Biochemist: The target is a LuxR family transcriptional regulator from Paenibacillaceae: MYVIDLMPLNDVEIQKMSPVIQSFSYRYQFTQRESEILTLIAIFGLTNREIAEHCVIAEKTVKNHVANVMRKLDIRSTRMLLSLLFKHIVSFNETRPATN

The starting design is an 85-residue minibinder: SPVTFDQAYDAFKAGDRSRMIELMAEFMTNLPDDEKLSEDDQKKLDEILKASGIPEAAREYFRRIAKRNPLAAFVIFALYPLFPQ

Predicted complex (target, then binder):
Amino acid sequence: MYVIDLMPLNDVEIQKMSPVIQSFSYRYQFTQRESEILTLIAIFGLTNREIAEHCVIAEKTVKNHVANVMRKLDIRSTRMLLSLLFKHIVSFNETRPATN
Amino acid sequence: SPVTFDQAYDAFKAGDRSRMIELMAEFMTNLPDDEKLSEDDQKKLDEILKASGIPEAAREYFRRIAKRNPLAAFVIFALYPLFPQ
Repeated sequence: MYVIDLMPLNDVEIQKMSPVIQSFSYRYQFTQRESEILTLIAIFGLTNREIAEHCVIAEKTVKNHVANVMRKLDIRSTRMLLSLLFKHIVSFNETRPATN
Repeated sequence: SPVTFDQAYDAFKAGDRSRMIELMAEFMTNLPDDEKLSEDDQKKLDEILKASGIPEAAREYFRRIAKRNPLAAFVIFALYPLFPQ
């Protein structure tokens, strides 16, 4: 999709992000679609409208998925969603063994 | 008063990464969903990214993302240590 083409990250870099996103999704019981939408928001910076275009679904459906994610996190805003994800990633990195 | 990005930047200059991270997280909770970073804050973020060893090509991506959604730029900053350096 046009908006995704602005991203310089390659498949290997995206795959390395997968364990931390999976960890977050596991903790809060996100569906696969919710995890995908989280990735599009957090890593690609897409708006709900752009996500709807990328996924070929209604914007209302995207909003419902985002609302479910926020409900599972017990929060009221996407800024809080991204703040919680930010803290999770920092914690995730601190608990991983250093490799040379 | 709400945490400002200047406070996170000051912690960065003091070499206090843990404090910088805490202040970034708090700043993220206070930034309205539709608000962009100021030009001054964008320059400070770029300085932090550069000091963190993030190359120009990746910083160009961060700047584009920050214009769209500044909070996503912070998330990617947190993810960056997972990338091969």

How does it sit?

Structural biologist: Binder helices 2 and 5 meet a largely hydrophobic stretch of target helix around Leu82, Phe86 and Ile89, while binder helix 4 reaches the target's Leu6 to Pro8 loop. All structures and binding outcomes here are computed estimates, and none has been measured.

Biochemist: Taking that binder as the parent, what about tryptophan in place of Met28 and valine in place of Ile76?

Structural biologist: Predicted affinity is far lower, with no reliable pose. Met28 lies against target Leu82, Ser83 and Phe86, where tryptophan may be too bulky. Valine also shortens a side chain touching target Ile43.

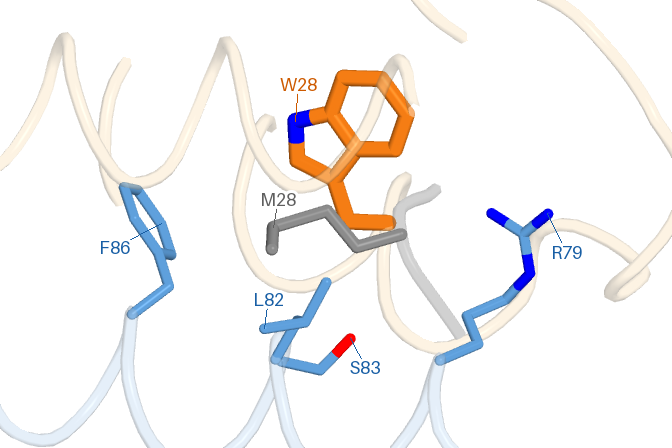
Tryptophan in place of Met28 near target Leu82 and Phe86, with the old side chain gray, the new orange and target residues blue. Here and below, any dashes link polar atoms that lie close in one sampled model; the text goes by what most predictions agree on, which may be fewer bonds.

Biochemist: Valine in place of Arg64, isoleucine in place of Leu71 and leucine in place of Ala78?

Structural biologist: Predicted affinity is lower, and the placement is uncertain. In the parent, Arg64 hydrogen-bonds to the backbone of target Leu6, which valine's side chain cannot do. Ala78 nestles against target Phe86 and Ile89, perhaps with little room to spare.

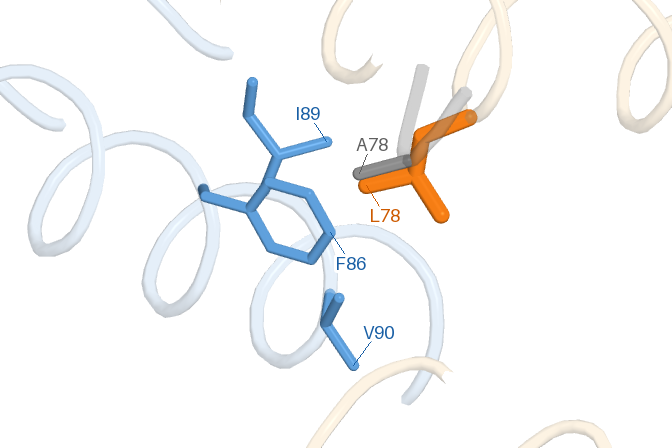
Leucine in place of Ala78, with target Phe86, Ile89 and Val90.

Biochemist: Isoleucine in place of Ala25, with tryptophan in place of Ala72?

Structural biologist: Predicted affinity is much lower, and no dependable complex emerges. Ala25 touches target Phe86 and Lys87, while Ala72 only grazes target Ile41, Ala42, Gly45 and Leu82. That gap may not fit tryptophan.

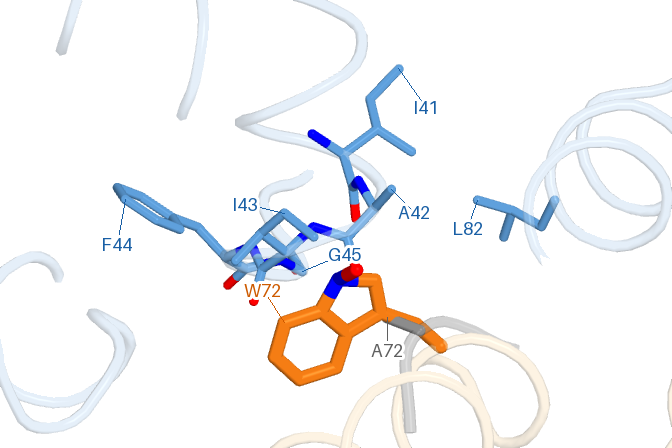
Tryptophan in place of Ala72, near target Ile41 to Gly45 and Leu82.

Biochemist: Alanine in place of Asn69, serine in place of Ala72 and methionine in place of Ala78?

Structural biologist: This variant has lower predicted affinity and an unresolved pose. The first two positions hardly touch the target, so crowding of target Phe86 by methionine is a plausible cause.

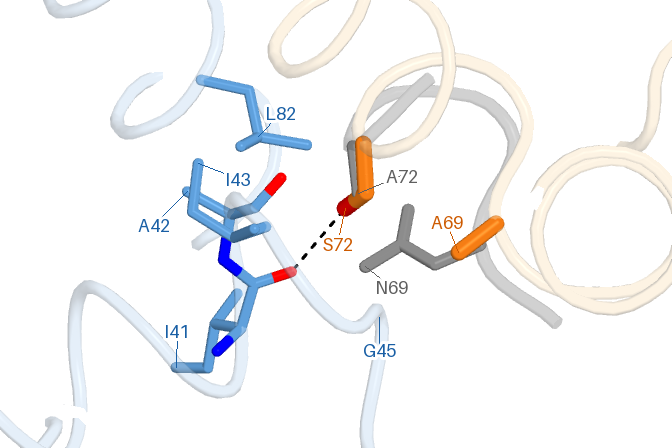
Serine in place of Ala72 and alanine in place of Asn69, near target Ile41 and Leu82.

Biochemist: Histidine in place of both Ala25 and Tyr61?

Structural biologist: Predicted affinity is higher, and this becomes the parent. His25 hydrogen-bonds to the backbone of target Ser83 and rests against Ser83, Phe86 and Lys87, a mixed surface that may suit a polar ring. His61 keeps target Met7 and Pro8 but loses tyrosine's contact with Leu6 and hydrogen bond to Ile43. Neither edit can be credited alone.

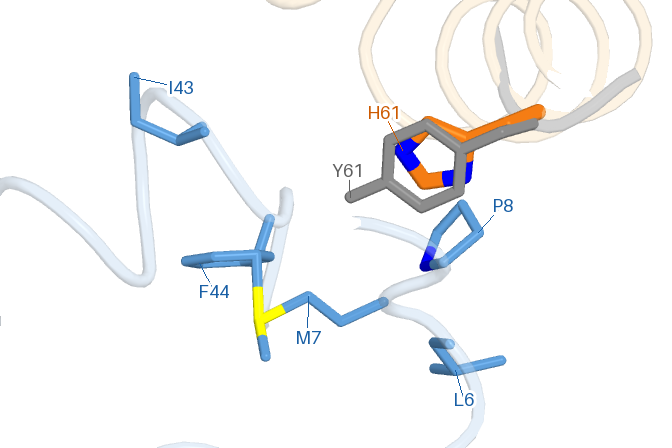
Histidine in place of Tyr61, with target Leu6, Met7, Pro8 and Ile43.

Biochemist: Isoleucine in place of Arg68, glutamine in place of Ala72 and histidine in place of Val75?

Structural biologist: Predicted affinity is far lower, without a trustworthy pose. Isoleucine cannot make Arg68's salt bridge to target Glu50, and histidine puts polarity where Val75 meets target Leu82 and Leu85.

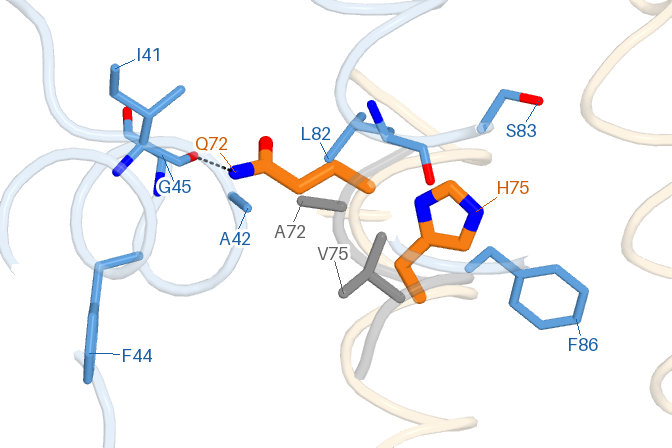
Histidine in place of Val75 and glutamine in place of Ala72, near target Ala42, Leu82 and Phe86.

Biochemist: Glutamine in place of Met28, alanine in place of Leu71 and asparagine in place of Phe74?

Structural biologist: Much lower predicted affinity, and no convincing placement. The original side chains together cover target Leu82 and Phe86, which smaller or polar replacements would probably bury less well.

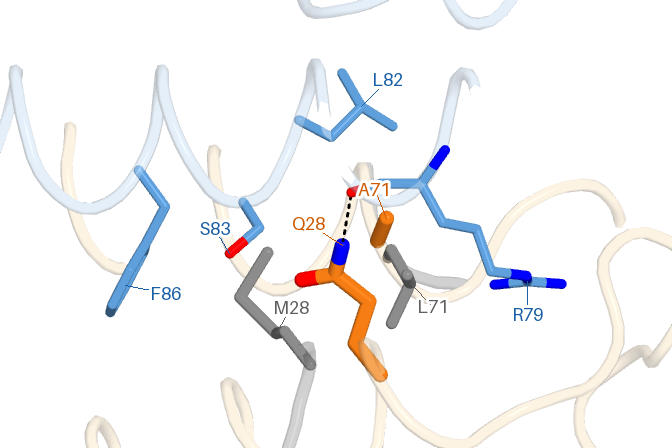
Glutamine in place of Met28 and alanine in place of Leu71, with target Arg79, Leu82 and Phe86.

Biochemist: Threonine in place of Arg68, tryptophan in place of Leu71 and glutamine in place of Ala78?

Structural biologist: Predicted affinity is far lower, with the pose in doubt. The charge partnering target Glu50 is gone, and the larger side chains may crowd target Leu82 and Phe86.

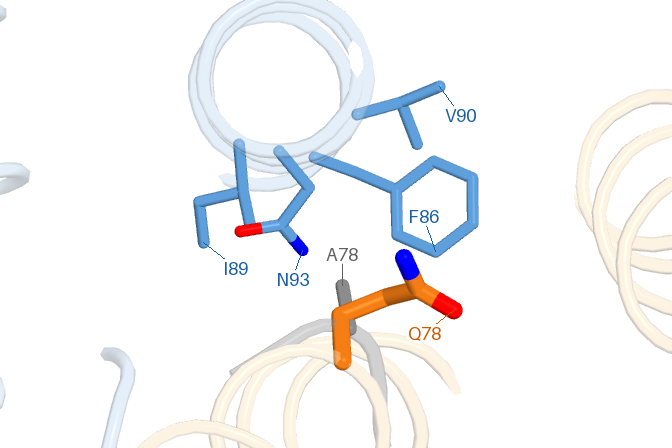
Glutamine in place of Ala78, with target Phe86, Ile89 and Asn93.

Biochemist: Glutamine in place of Met28, with alanine in place of Leu82?

Structural biologist: Predicted affinity is much lower, and the binder has no clear position. Its Leu82, on helix 5, normally contacts target Val20, Phe92 and Arg96. Alanine probably falls short of them, while glutamine brings an amide beside target Phe86.

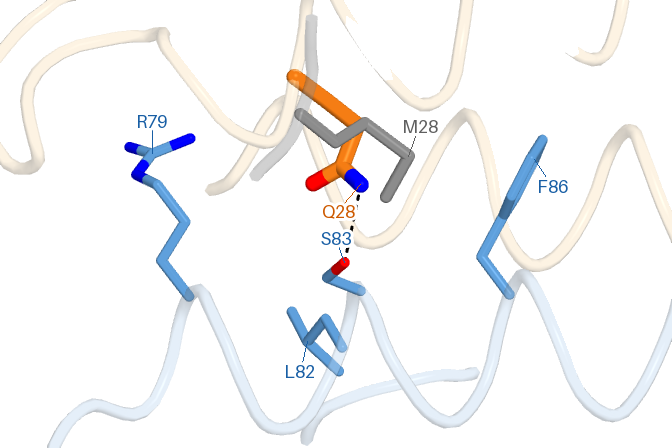
Glutamine in place of Met28, with target Leu82, Ser83 and Phe86.

Biochemist: Aspartate in place of both His25 and Met28, plus threonine in place of Arg68?

Structural biologist: Far lower predicted affinity, with no credible pose. Burying carboxylates against target Phe86 is likely costly, and threonine cannot form the bridge to target Glu50.

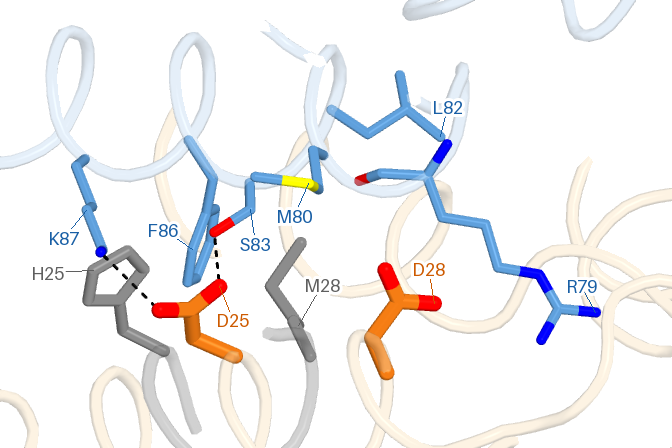
Aspartate in place of His25 and Met28, near target Ser83, Phe86 and Lys87.

Biochemist: Phenylalanine in place of Ile21, and aspartate in place of both Met28 and Arg68?

Structural biologist: Predicted affinity is far lower, and the binder shifts. Phe21 keeps target Phe86 and Val90. Asp28 trades methionine's packing for a salt bridge and backbone hydrogen bond to target Arg79, while Asp68 loses target Glu50 and Gly45. The new bridge apparently cannot offset the losses.

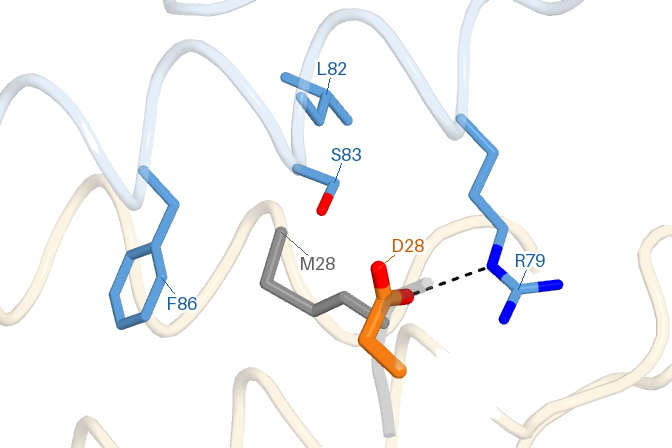
Aspartate in place of Met28, with target Arg79, Leu82 and Phe86.

Biochemist: Proline in place of Met28, glutamine in place of Leu82 and phenylalanine in place of Pro84?

Structural biologist: Predicted affinity is lower, in a different pose. Proline, which tends to disrupt helices, only brushes the target. Gln82 leaves target Val20 and Phe92, and Phe84 loses proline's contact with target Val12.

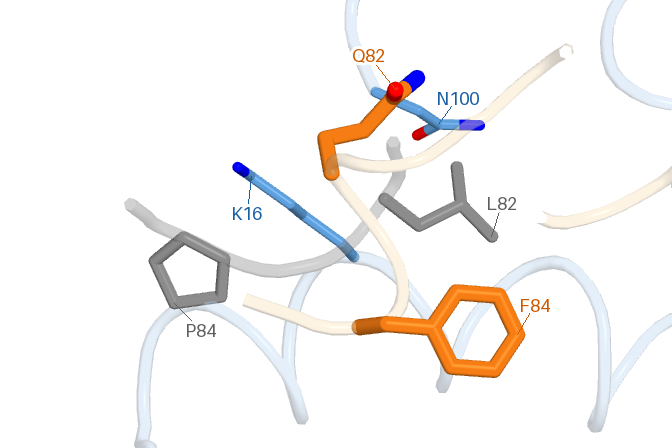
Glutamine in place of Leu82 and phenylalanine in place of Pro84, with the old binder overlaid on the new pose, near target Lys16 and Asn100.

Biochemist: Lysine in place of Glu60, isoleucine in place of Phe62 and leucine in place of Pro84?

Structural biologist: Predicted affinity is far higher, making this the parent. Ile62 adds a hydrophobic contact with target Met7 that phenylalanine lacked, and binder Gln85 gains a backbone hydrogen bond to target Lys16. Neither Lys60 nor Leu84 holds a steady contact, so the contacts explain the gain only partly.

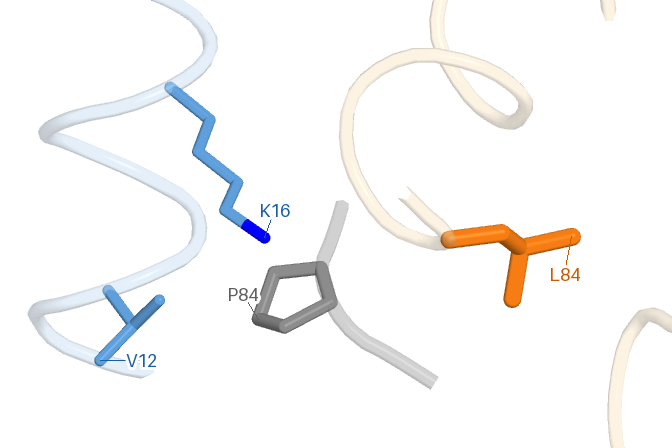
Leucine in place of Pro84, with target Val12 and Lys16.

Biochemist: Valine in place of Ile65 and phenylalanine in place of Ala78?

Structural biologist: This gives much lower predicted affinity. Position 65 exchanges target Leu6 and Met7 for Gly45. Phe78 reaches target Val90 but loses the backbone hydrogen bond to Asn93, and binder Met24 leaves target Phe86. The ring may be wedging the helices apart.

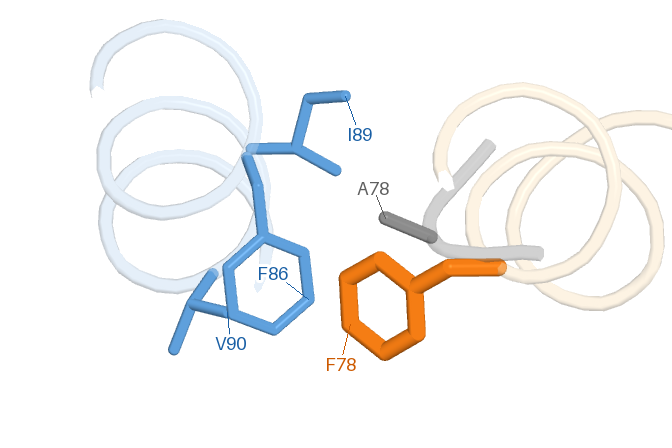
Phenylalanine in place of Ala78, with target Phe86, Ile89 and Val90.

Biochemist: Alanine in place of Arg64, tyrosine in place of Phe74 and lysine in place of Leu82?

Structural biologist: Predicted affinity is far lower. Arg64 only skims the target in this parent, and Tyr74 retains target Phe86. The likeliest cause is charged Lys82, which abandons target Val20, Phe92 and Asn93.

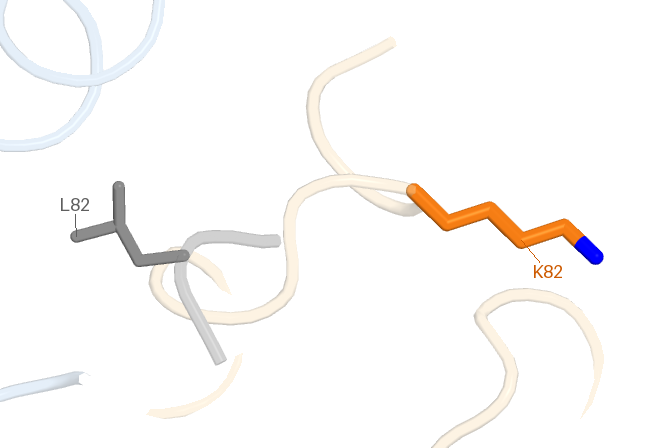
Lysine in place of Leu82, with the old binder overlaid on the new pose and no target residue close enough to draw.

Biochemist: Methionine in place of Ile21, leucine in place of Met28 and asparagine in place of Asp33?

Structural biologist: Predicted affinity is higher, so these edits carry forward. Met21 keeps target Phe86 and Val90. Leu28 loses methionine's packing but makes a backbone hydrogen bond to target Arg79, and Asn33 swaps a salt bridge to that arginine for a hydrogen bond. Binder His25 and Thr29 gain hydrogen bonds to target Ser83, and binder Ser18 to target Glu94. A better seated helix 2 may outweigh the losses, including binder Arg68's bridge to target Glu50.

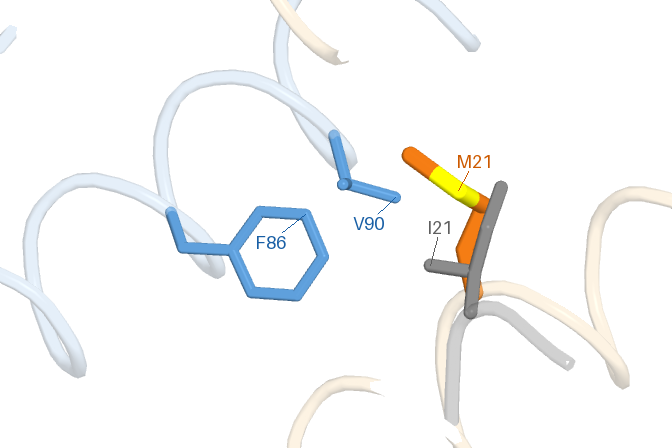
Methionine in place of Ile21, with target Phe86 and Val90.

Biochemist: Valine in place of Ile65, phenylalanine in place of Asn69 and lysine in place of Leu82?

Structural biologist: Predicted affinity is much lower, and the pose moves. Val65 leaves target Met7, joining Phe69 against target Gly45. Lys82 again gives up the hydrophobic patch at target Val20 and Phe92.

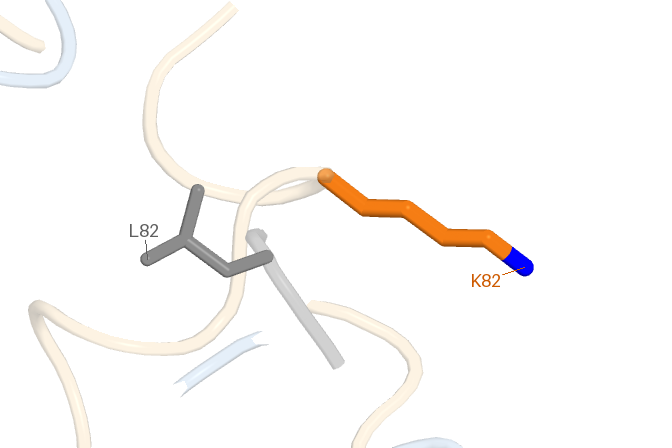
Lysine in place of Leu82, with the old binder overlaid on the new pose and no target residue within drawing range.

Biochemist: Isoleucine in place of Met21, leucine in place of Ala78 and lysine in place of Leu82?

Structural biologist: Far lower predicted affinity, with a shifted pose. Ile21 misses target Val90, Leu78 loses target Ile89 and Asn93, and Lys82 has no stable partner. Isoleucine served in earlier parents, which points toward the helix 5 edits.

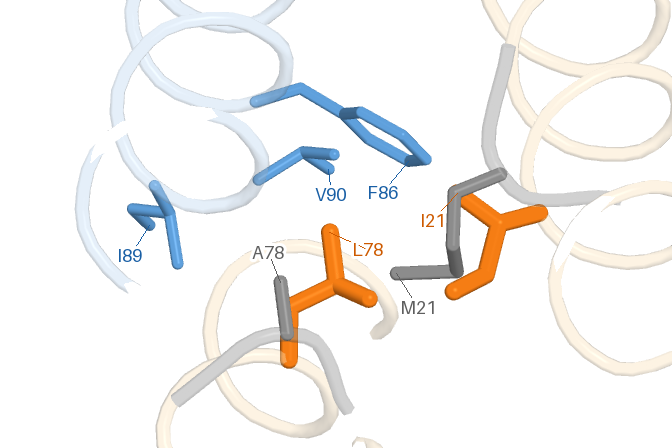
Leucine in place of Ala78 and isoleucine in place of Met21, with target Phe86, Ile89 and Val90.

Biochemist: Valine in place of Leu71 and lysine in place of Gln85?

Structural biologist: Predicted affinity is far lower. Val71 keeps target Arg79 and Leu82 but loses Ser83. Lys85 loses the backbone hydrogen bond to target Lys16, possibly through charge repulsion, and binder Leu28 and Thr29 lose theirs to target Arg79.

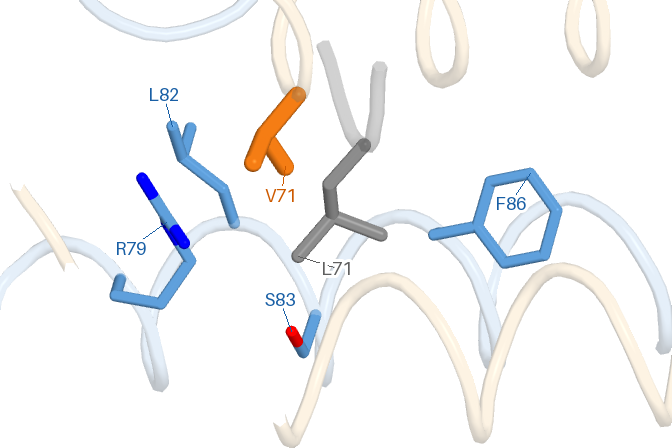
Valine in place of Leu71, with target Arg79, Leu82 and Ser83.

Biochemist: Which design is best overall?

Structural biologist: The parent carrying Met21, His25, Leu28, Asn33, Lys60, His61, Ile62 and Leu84, with a confidently modelled interface and far higher predicted affinity than the start: SPVTFDQAYDAFKAGDRSRMMELMHEFLTNLPNDEKLSEDDQKKLDEILKASGIPEAARKHIRRIAKRNPLAAFVIFALYPLFLQ

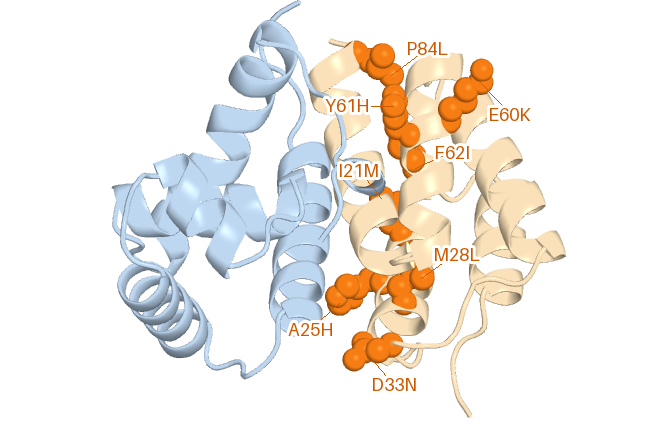
The final complex, with the target pale blue, the binder pale orange and side chains that differ from the start as orange spheres.

Biochemist: So what does this target want?

Structural biologist: The predictions favor hydrophobic cover for target Leu82, Phe86, Ile89 and Val90, supplied by binder Met21, Leu71, Phe74, Val75, Leu79 and a small Ala78. Binder Leu82 suits target Val20 and Phe92, binder Phe83 covers target Leu9 and Met17, and binder Ile62 and Ile65 meet target Met7.

Around that core, they favor hydrogen bonds from binder His25, Thr29 and Asn33 to target Ser83 or Arg79, and from binder Gln85 to target Lys16. Binder Arg68 finds an acidic partner, target Asp5 in the final model.

In the binder, they argue against enlarging Ala72 or Ala78, shortening Ile65, replacing Leu71 or Arg68, making position 82 small or polar, and putting polar residues, tryptophan or proline at 28. Because edits always come in groups, these preferences are inferences.